# Annotated mutations of a minibinder against a TfoX N-terminal domain-containing protein

The target is a bacterial TfoX N-terminal domain-containing protein.

Target sequence: MAPKHDGFRDFVLDQLNGLPGLTHRAMFGGYGLYCGRVFFGIIHKGRLYFKTNAATAPRYREREMKRFRPNAKQTLNTYYEVPVDVLEDAGELTIWAQQASNL

Starting minibinder sequence: MFEEKVEQILEELRKALRNGEENWYEKFFPAGVELEDEMKRAGVSRRTIKKILRRLKARMYRILEGHAEEQ

The predicted pose of the binder on its target:
């Protein structure tokens, strides 16, 4: 069950308040982020991850961001943690989110 | 009641893992959300929905763990 008080989730949603079409759903102990019908983001254990492809992943790797691991043994190759400097800048975060939602 | 749908979701997860699909999570997560929505539309209680989803989550992690051990 998802926690009732999730300050990190609330922070992320507040930073993305200007993103048209953003919705979120609690599932599997975390949250999935959607823009319209498009699943593009994951909130899990106090970290935010965005969908990437070959063109966008390098900007995450340059910041030494890790890929999403749903448990200790599995890694999702196409989801990277959002760097803290991006996360804390609502304008940049929204740009990165919009790009992730278009992939 | 919704047991067949749960089994279908889990079987699709097993297939995705066997096939090496990198996109399995972004398919599986929305499938869980759709199941939740279907149960709500059918009038299933919140308590029962939470129970079913907790079981789905637990079974997902067992499948993930089993797959990793086979590698």
């Amino acid at each position: 069950m998802a926690p009732k008080h999730d300050g990190f989730r609330d922070f992320v949603l507040d930073q993305l308040n200007g993103l048209p079409g953003l919705t979120h759903r609690a599932m599997f102990g975390g949250y999935g982020l959607y823009c319209g019908r498009v699943f593009f983001g994951i909130i899990h254990k106090g970290r935010l991850y965005f969908k990437t492809n070959a063109a966008t992943a390098p900007r995450y790797r340059e910041r030494e961001m890790k890929r999403f691991r749903p448990n200790a043994k599995q890694t999702l190759n196409t989801y990277y943690e959002v760097p803290v400097d991006v996360l804390e800048d609502a304008g940049e975060l929204t740009i990165w989110a919009q790009q992730a939602s278009n992939l | 009641m919704f047991e067949e749908k749960v089994e279908q979701i889990l079987e699709e997860l097993r297939k995705a893992l066997r096939n090496g699909e990198e996109n399995w999570y972004e398919k599986f997560f929305p499938a869980g959300v759709e199941l939740e929505d279907e149960m709500k539309r059918a009038g299933v209680s919140r308590r029962t929905i939470k129970k079913i989803l907790r079981r789905l989550k637990a079974r997902m992690y067992r499948i993930l763990e089993g797959h990793a051990e086979e590698q």

All structures and binding outcomes described here are computed; none has been measured in the laboratory.

## Trial 1: Tyr25Val/Glu26Asp

Engineered into the reference, here the starting design, the Tyr25Val/Glu26Asp mutation is predicted to loosen binding to the target by a large margin. Both positions are on the binder's helix 2. Before the change, Tyr25 lies against the target's Phe39, Ile42, Phe68 and Leu76, while Glu26 forms a salt bridge with the target's Lys51, hydrogen-bonds to Tyr79 and touches Phe39. The model cannot place the double variant reliably, so its new contacts are unknown. Valine is smaller than tyrosine and has no ring, so it probably fills this greasy patch less well. Aspartate keeps the negative charge but is shorter. The two effects cannot be separated here, and the reference stays as it was.

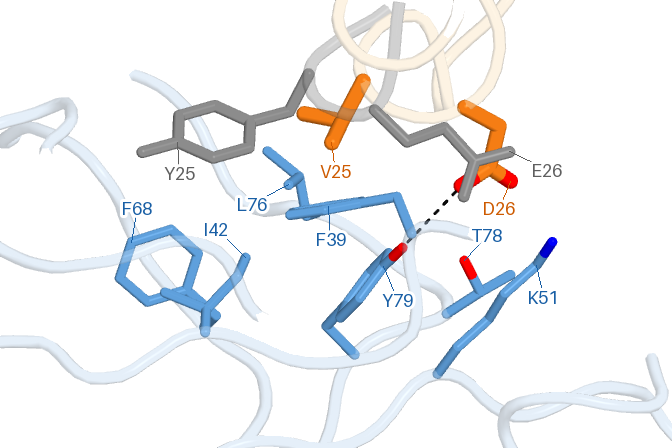
Close-up of Tyr25Val/Glu26Asp near the target's Phe39, Ile42, Lys51, Phe68 and Tyr79, with the old side chains in gray, the new ones in orange and the target's residues in blue. These views use one predicted model apiece and draw its polar contacts as dashes; a bond that most other predictions lack is treated as absent in the text.

## Trial 2: Glu12Asn/Phe28Leu

Under Glu12Asn/Phe28Leu, affinity for the target is predicted to go up. Position 12, on helix 1, has no lasting contact with the target before or after the change. Position 28, on helix 2, rests against a target residue that is also Phe28, and the new leucine keeps that contact. Leucine is still greasy, which fits a phenylalanine neighbor, but the contacts do not show why the pair should be an improvement, or which mutation matters. Both are carried forward into a new reference.

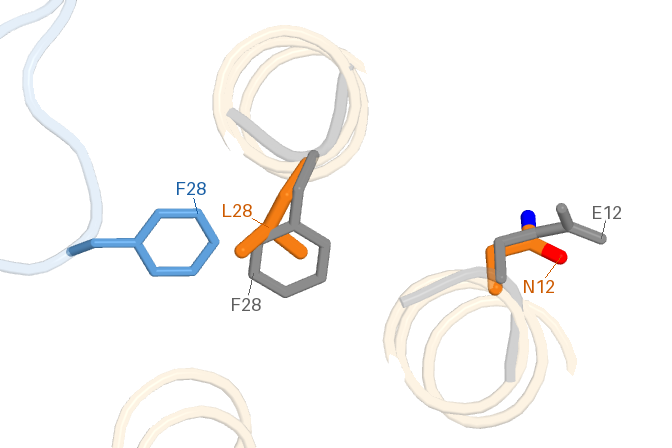
Close-up of Phe28Leu, made together with Glu12Asn, beside the target's Phe28.

## Trial 3: Phe29Val/Lys57Leu

Phe29Val/Lys57Leu is expected to weaken binding severely. Phe29, on helix 2, sits among the target's Arg25, Met27, Tyr31, Gly32, Tyr34 and Phe39. Lys57, on helix 3, lies along the target's Phe28. With both replaced, the model offers no trustworthy arrangement of either new side chain. Valine is much smaller than phenylalanine and lacks its ring, so a poorly filled pocket is a reasonable inference, though the change at position 57 may contribute too. The reference is unchanged.

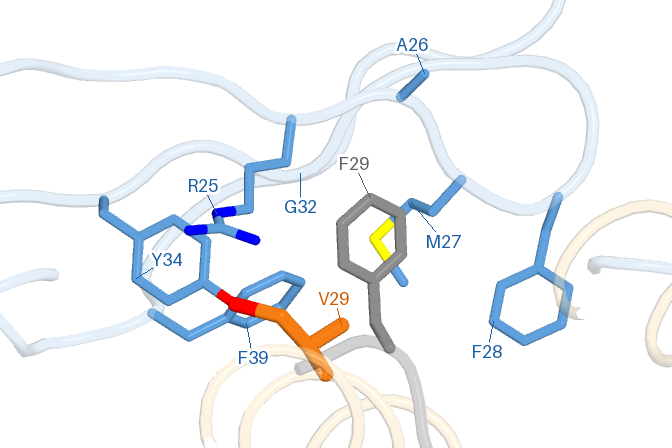
Close-up of Phe29Val near the target's Arg25, Met27, Tyr34 and Phe39.

## Trial 4: Glu22Tyr/Phe29Ala

The Glu22Tyr/Phe29Ala variant has been scored against the reference, and its predicted binding was judged far worse. Glu22 is in the loop before helix 2 and only grazes the target's Asn77 and Thr78. Phe29 has the broad set of contacts described in the previous trial. Neither replacement can be placed with confidence. Alanine leaves little side chain to occupy the space around Met27 and Phe39, which may account for much of the loss, but the pair does not isolate it. The reference stays.

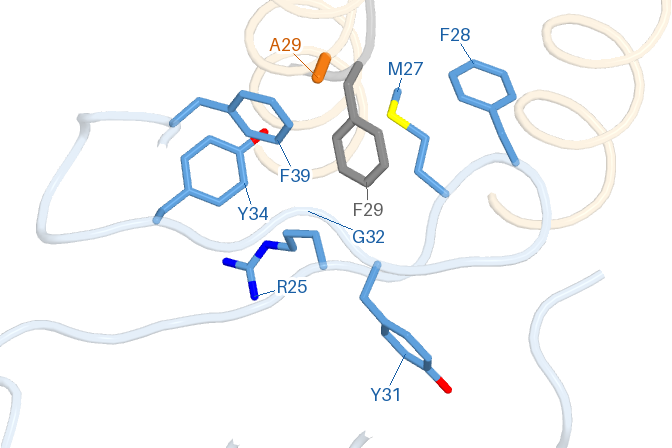
Close-up of Phe29Ala near the target's Met27, Tyr31, Tyr34 and Phe39.

## Trial 5: Lys57Arg/Glu65Arg

Predicted binding to the target under Lys57Arg/Glu65Arg is severely impaired. Both residues are on helix 3. Arg57 still lies against the target's Phe28, just as Lys57 did, so that contact does not explain the drop. Glu65 makes only light contact with the target's Asn71, and Arg65 makes none that lasts. Position 65 changes from negative to positive in a region where the target carries Lys73, so charge repulsion is one possible reason. The two mutations were not separated, and neither is kept.

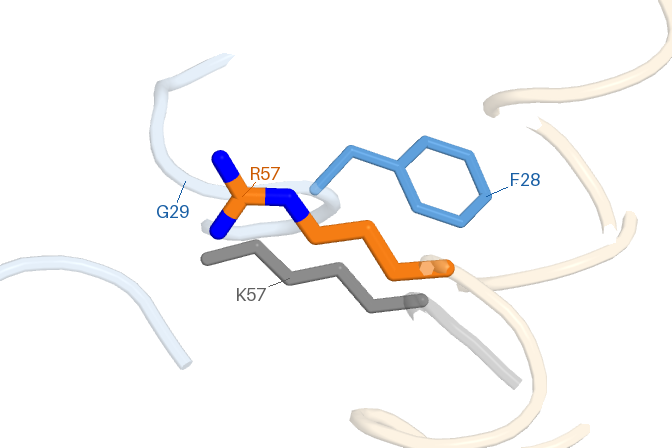
Close-up of Lys57Arg beside the target's Phe28 and Gly29.

## Trial 6: Trp24Met/Phe29Ser

Engineered into the reference, the Trp24Met/Phe29Ser mutation is predicted to loosen binding to the target greatly. Trp24, near the start of helix 2, covers the target's Pro70 and Leu76, and Phe29 again contributes its wide contact with Arg25, Met27, Tyr31, Gly32, Tyr34 and Phe39. The model finds no dependable position for the two new residues. Serine is small and polar, a poor replacement for a large ring in a mostly greasy setting. Methionine also gives up tryptophan's broad surface, so the blame may be shared. The reference is retained.

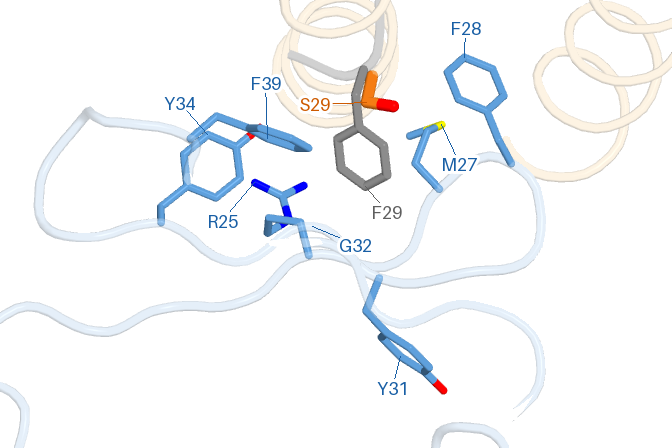
Close-up of Phe29Ser, with the variant laid onto the earlier design's pose, near the target's Met27, Tyr31, Tyr34 and Phe39.

## Trial 7: Phe29Ile

Under Phe29Ile, affinity for the target is predicted to go down sharply. This time position 29 changes alone, so the effect belongs to it. Isoleucine is greasy and fairly large, yet the model cannot settle it against the residues that Phe29 touched. The likely inference is that greasiness is not enough here, and that the flat aromatic ring itself matters among Tyr31, Tyr34 and Phe39. The reference keeps Phe29.

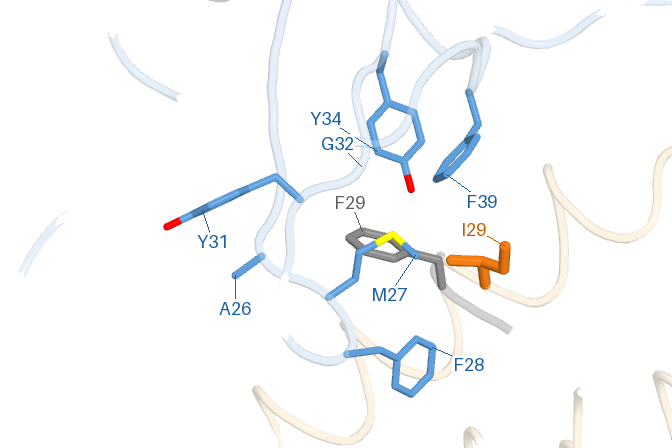
Close-up of Phe29Ile near the target's Met27, Tyr31, Tyr34 and Phe39.

## Trial 8: Lys57His

Lys57His is expected to weaken binding by a large margin. In the reference, Lys57 on helix 3 lies along the target's Phe28. Histidine is shorter and is often uncharged at neutral pH, but the model gives no reliable position for it, so there are no new contacts to compare. Those that were lost do not by themselves explain so large an effect. The reference keeps Lys57.

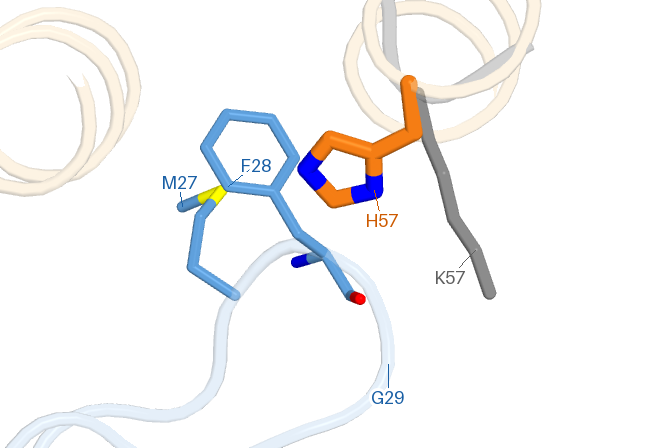
Close-up of Lys57His, with the variant laid onto the earlier design's pose, near the target's Met27, Phe28 and Gly29.

## Trial 9: Tyr25Val/Glu26Gln

The Tyr25Val/Glu26Gln variant has been scored against the reference, and its predicted binding was judged far worse. Tyr25 covers the target's Phe39, Ile42, Phe68 and Leu76; Glu26 pairs with Lys51, hydrogen-bonds to Tyr79 and touches Phe39. Neither new residue is placed with confidence. Glutamine is close in size to glutamate but has no charge, so it cannot form the salt bridge with Lys51. Valine again removes the ring at position 25. Either change could be responsible, and neither is carried forward.

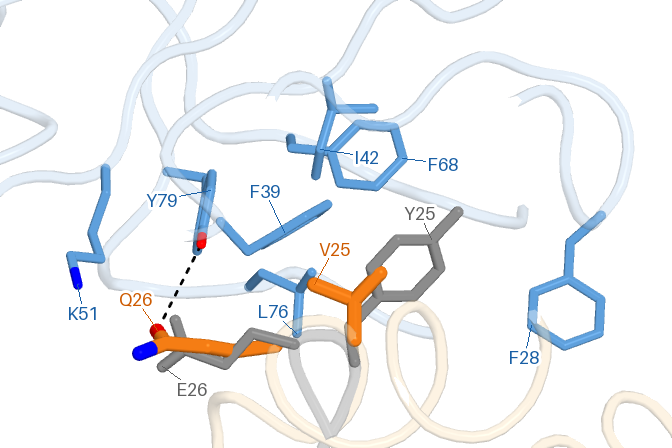
Close-up of Tyr25Val/Glu26Gln near the target's Phe39, Ile42, Lys51, Phe68 and Tyr79.

## Trial 10: Pro30Thr

Predicted binding to the target under Pro30Thr is improved. Position 30 is on helix 2, where Pro30 rests against the target's Tyr34. Thr30 instead forms a hydrogen bond to Tyr34, a plausible source of the gain because proline's side chain cannot make one. The surroundings shift as well: the binder's Glu65 gains a salt bridge with the target's Lys73, while Tyr25 loses its contact with Phe39 and Val33 its contact with Met27. Thr30 is kept, and this variant becomes the new reference.

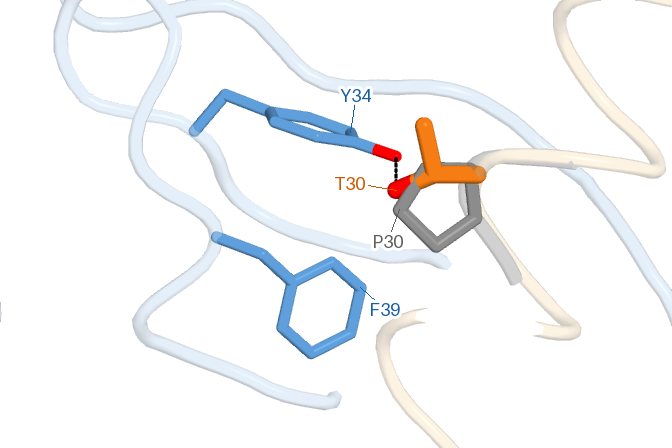
Close-up of Pro30Thr near the target's Tyr34 and Phe39.

## Trial 11: Lys57His, with Thr30 present

Engineered into the reference, the Lys57His mutation is predicted to preserve binding to the target. This is the same change as in Trial 8, now made beside Thr30. Here His57 is placed against the target's Phe28, as Lys57 was. Two contacts elsewhere disappear: Glu36 with Met27, and the Glu65 salt bridge with Lys73. The different result suggests that tolerance at position 57 depends on the rest of the binder, though the contacts do not show how. With no gain, the reference remains.

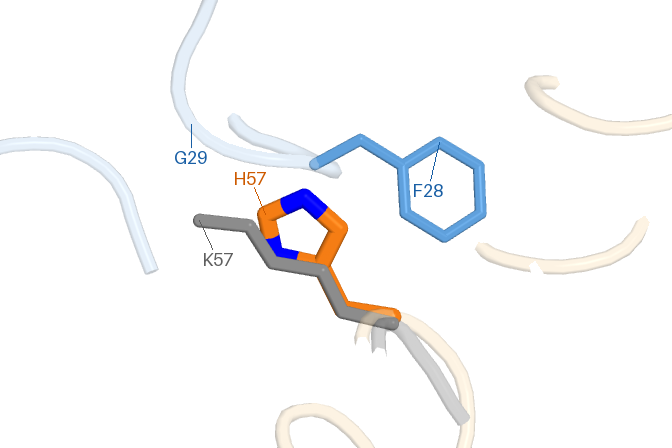
Close-up of Lys57His in the Thr30 background, beside the target's Phe28 and Gly29.

## Trial 12: Glu22Pro/Glu26Pro

Under Glu22Pro/Glu26Pro, affinity for the target is predicted to hold steady. Pro22, in the loop, loses the faint touch on Asn77 and Thr78. Pro26, on helix 2, gives up the salt bridge with Lys51 and the hydrogen bond to Tyr79, but still lies against Phe39 and Tyr79. Val33 gains contact with the target's Met27, and Lys50 with its Met1. These additions may offset the lost polar contacts. The reference is not replaced.

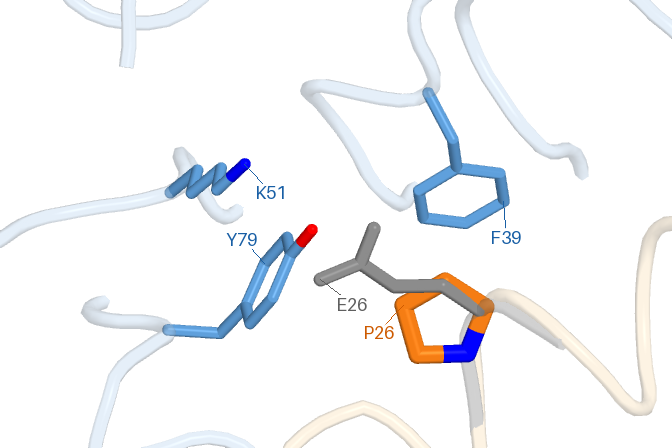
Close-up of Glu26Pro near the target's Phe39, Lys51 and Tyr79.

## Trial 13: Phe2Tyr

Phe2Tyr is expected to leave binding as it is. Position 2, on helix 1, has no lasting contact with the target as phenylalanine or as tyrosine. The mutation adds a hydroxyl group to a ring that is away from the interface, so a neutral prediction is unsurprising. The reference keeps Phe2.

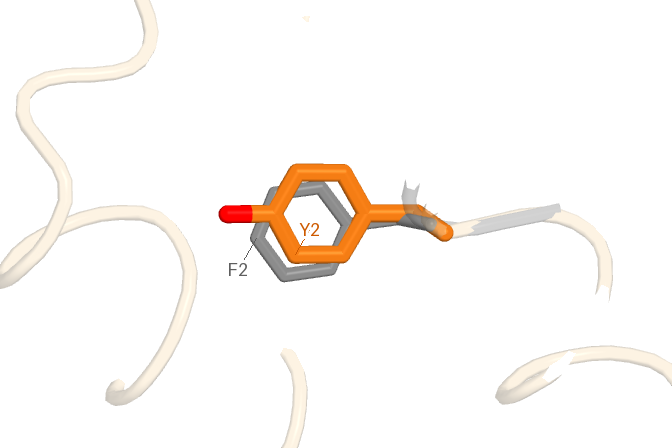
Close-up of Phe2Tyr, with no target residue close enough to be drawn.

## Trial 14: Glu36Leu/Glu65Asp

The Glu36Leu/Glu65Asp variant has been scored against the reference, and its predicted binding was judged equivalent. On helix 2, Leu36 keeps contact with the target's Met27 but cannot form Glu36's salt bridge with Arg25. On helix 3, Asp65 exchanges the salt bridge with Lys73 for a hydrogen bond to Asn71, while its backbone hydrogen-bonds to Lys73. Trp24 also gains contact with Gln74, Tyr25 with Phe39 and Val33 with Met27. These gains may balance the lost charge pairs. Neither mutation is kept.

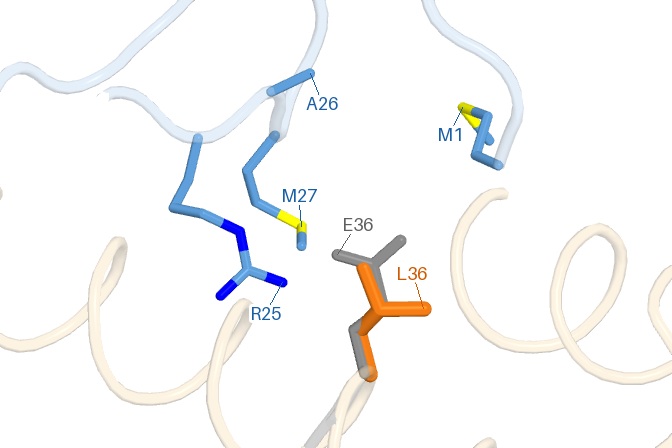
Close-up of Glu36Leu near the target's Met1, Arg25, Ala26 and Met27.

## Trial 15: Leu28Pro/Leu56Ile

Predicted binding to the target under Leu28Pro/Leu56Ile is preserved. Both leucines, one on helix 2 and the other on helix 3, lie against the target's Phe28. Pro28 keeps that contact, whereas Ile56 only skims it. Tyr25 and Phe29 now reach the target's Phe28 too, and Trp24 touches Gln74, while Glu36 loses Met27. The extra aromatic contacts may make up for the weaker one at position 56. The reference stays in place.

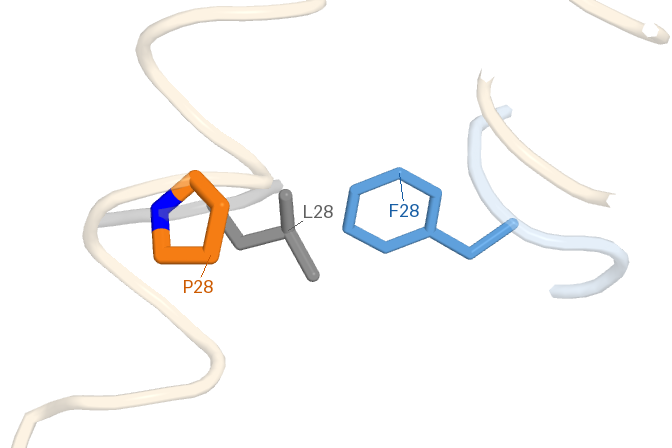
Close-up of Leu28Pro beside the target's Phe28.

## Trial 16: Glu26Ala/His67Phe

Engineered into the reference, the Glu26Ala/His67Phe mutation is predicted to preserve binding to the target. Ala26 retains contact with Phe39 but loses the salt bridge with Lys51 and the hydrogen bond to Tyr79. At position 67, on helix 3, both histidine and phenylalanine make only slight contact with the target's Gln74. Tyr25 gains contact with Phe39, which may partly compensate for the lost polar interactions. Neither change is carried forward.

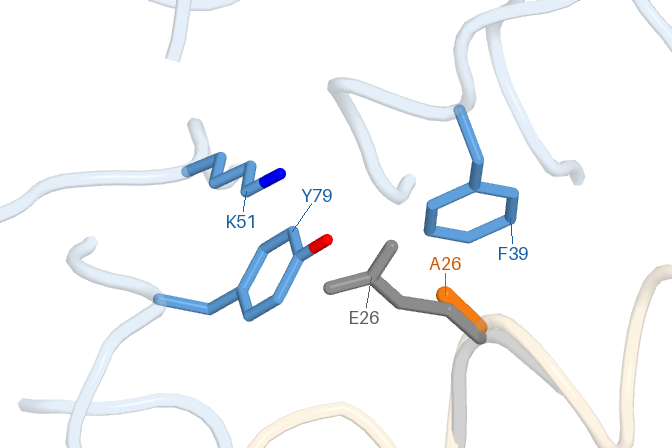
Close-up of Glu26Ala, made together with His67Phe, near the target's Phe39, Lys51 and Tyr79.

## Trial 17: Glu26Ala

Under Glu26Ala, affinity for the target is predicted to hold steady. With position 67 left alone, the contacts change as they did in the pair: the links to Lys51 and Tyr79 go, contact with Phe39 remains, and Tyr25 reaches Phe39 as well. In this background, then, the charged side chain at position 26 does not appear essential, perhaps because the greasy contact is maintained. The reference nevertheless keeps Glu26.

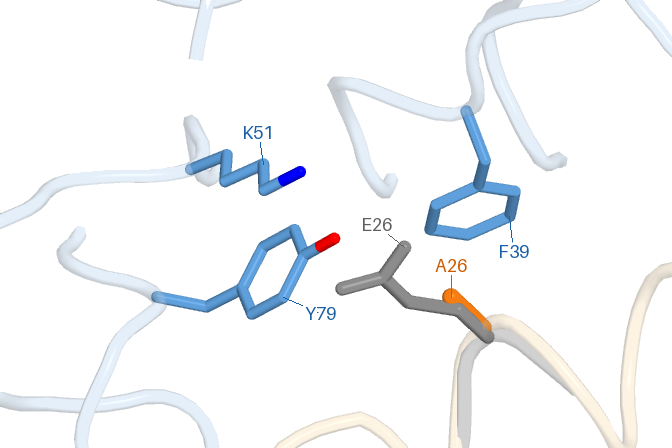
Close-up of Glu26Ala as a single mutation, near the target's Phe39, Lys51 and Tyr79.

## Trial 18: His67Phe

His67Phe is expected to leave binding as it is. Alone, as in the pair, the new ring makes no more than the light contact with Gln74 that histidine already had. A larger greasy side chain probably has little to gain beside a polar glutamine at the edge of the contact. The reference keeps His67.

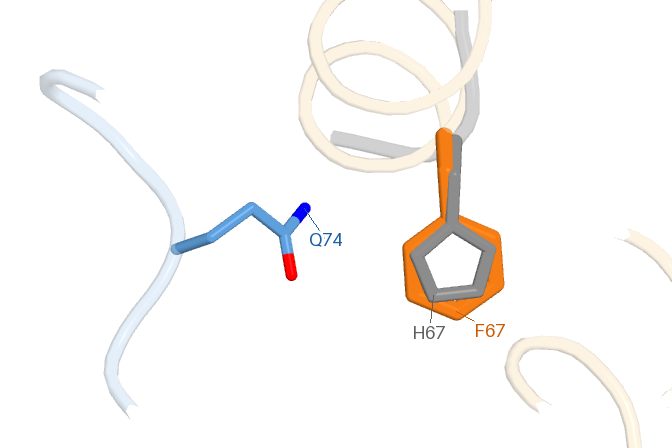
Close-up of His67Phe beside the target's Gln74.

## Trial 19: Tyr61Thr/Ala68Tyr

The Tyr61Thr/Ala68Tyr variant has been scored against the reference, and its predicted binding was judged equivalent. Both positions are on helix 3. Tyr61's side chain hydrogen-bonds to the backbone of the target's Pro70 and lies against Asn71; Thr61, which is smaller, has no lasting contact. Ala68 touches Lys73, but Tyr68 does not. Glu65 also loses its salt bridge with Lys73. In return, Trp24 gains contact with Gln74 and Tyr25 with Phe39, which may offset the losses. The reference is unchanged.

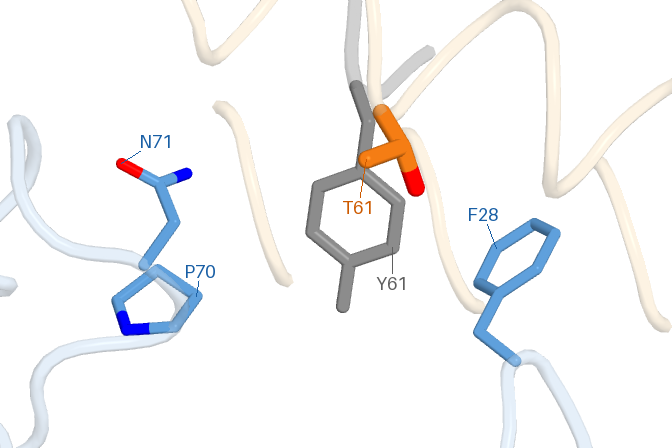
Close-up of Tyr61Thr near the target's Phe28, Pro70 and Asn71.

## The final design

The best design overall is the one established in Trial 10. It differs from the start by Glu12Asn, Phe28Leu and Pro30Thr, and is predicted to bind far better.

Final minibinder sequence: MFEEKVEQILENLRKALRNGEENWYEKLFTAGVELEDEMKRAGVSRRTIKKILRRLKARMYRILEGHAEEQ

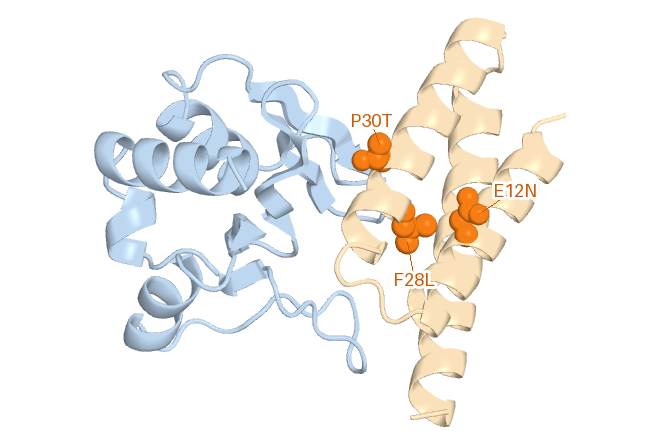
The whole final complex, with the target in pale blue, the binder in pale orange and the side chains that differ from the start shown as orange spheres.

## What this target wants from a binder

The predictions favor a helix 2 that presents aromatic side chains to the target's greasy surface. Position 29 is the clearest case: valine, alanine, serine and isoleucine all accompany large predicted losses, and isoleucine does so alone. Keep phenylalanine there, and avoid small, polar or merely aliphatic replacements. Other aromatic residues remain untested.

Tyrosine at position 25 also looks valuable beside Ile42, Phe68 and Leu76. Valine fared badly both times, but always with a change at position 26. Trp24 covers Pro70 and Leu76; its only replacement came with the loss of Phe29, so its own importance is unproven.

At position 30, the predictions favor a side chain that can hydrogen-bond to Tyr34, as threonine does. At position 28, a compact greasy residue suits the target's Phe28: leucine arrived with an improvement, though paired with Glu12Asn, and proline was tolerated alongside Leu56Ile.

Negative charges at positions 26, 36 and 65 can pair with the target's Lys51, Arg25 and Lys73. They seem helpful rather than indispensable, since Glu26Ala alone and Glu36Leu within a pair were predicted to be neutral. Reversing the charge at position 65 is best avoided, although that warning rests on a double mutation. Position 57 calls for caution, because histidine was predicted to be harmful in one background and neutral in another.

Positions 2 and 67 offer little leverage through the substitutions tried. The better prospects lie in protecting the aromatic core of helix 2 and adding polar contacts where the target has a partner for them.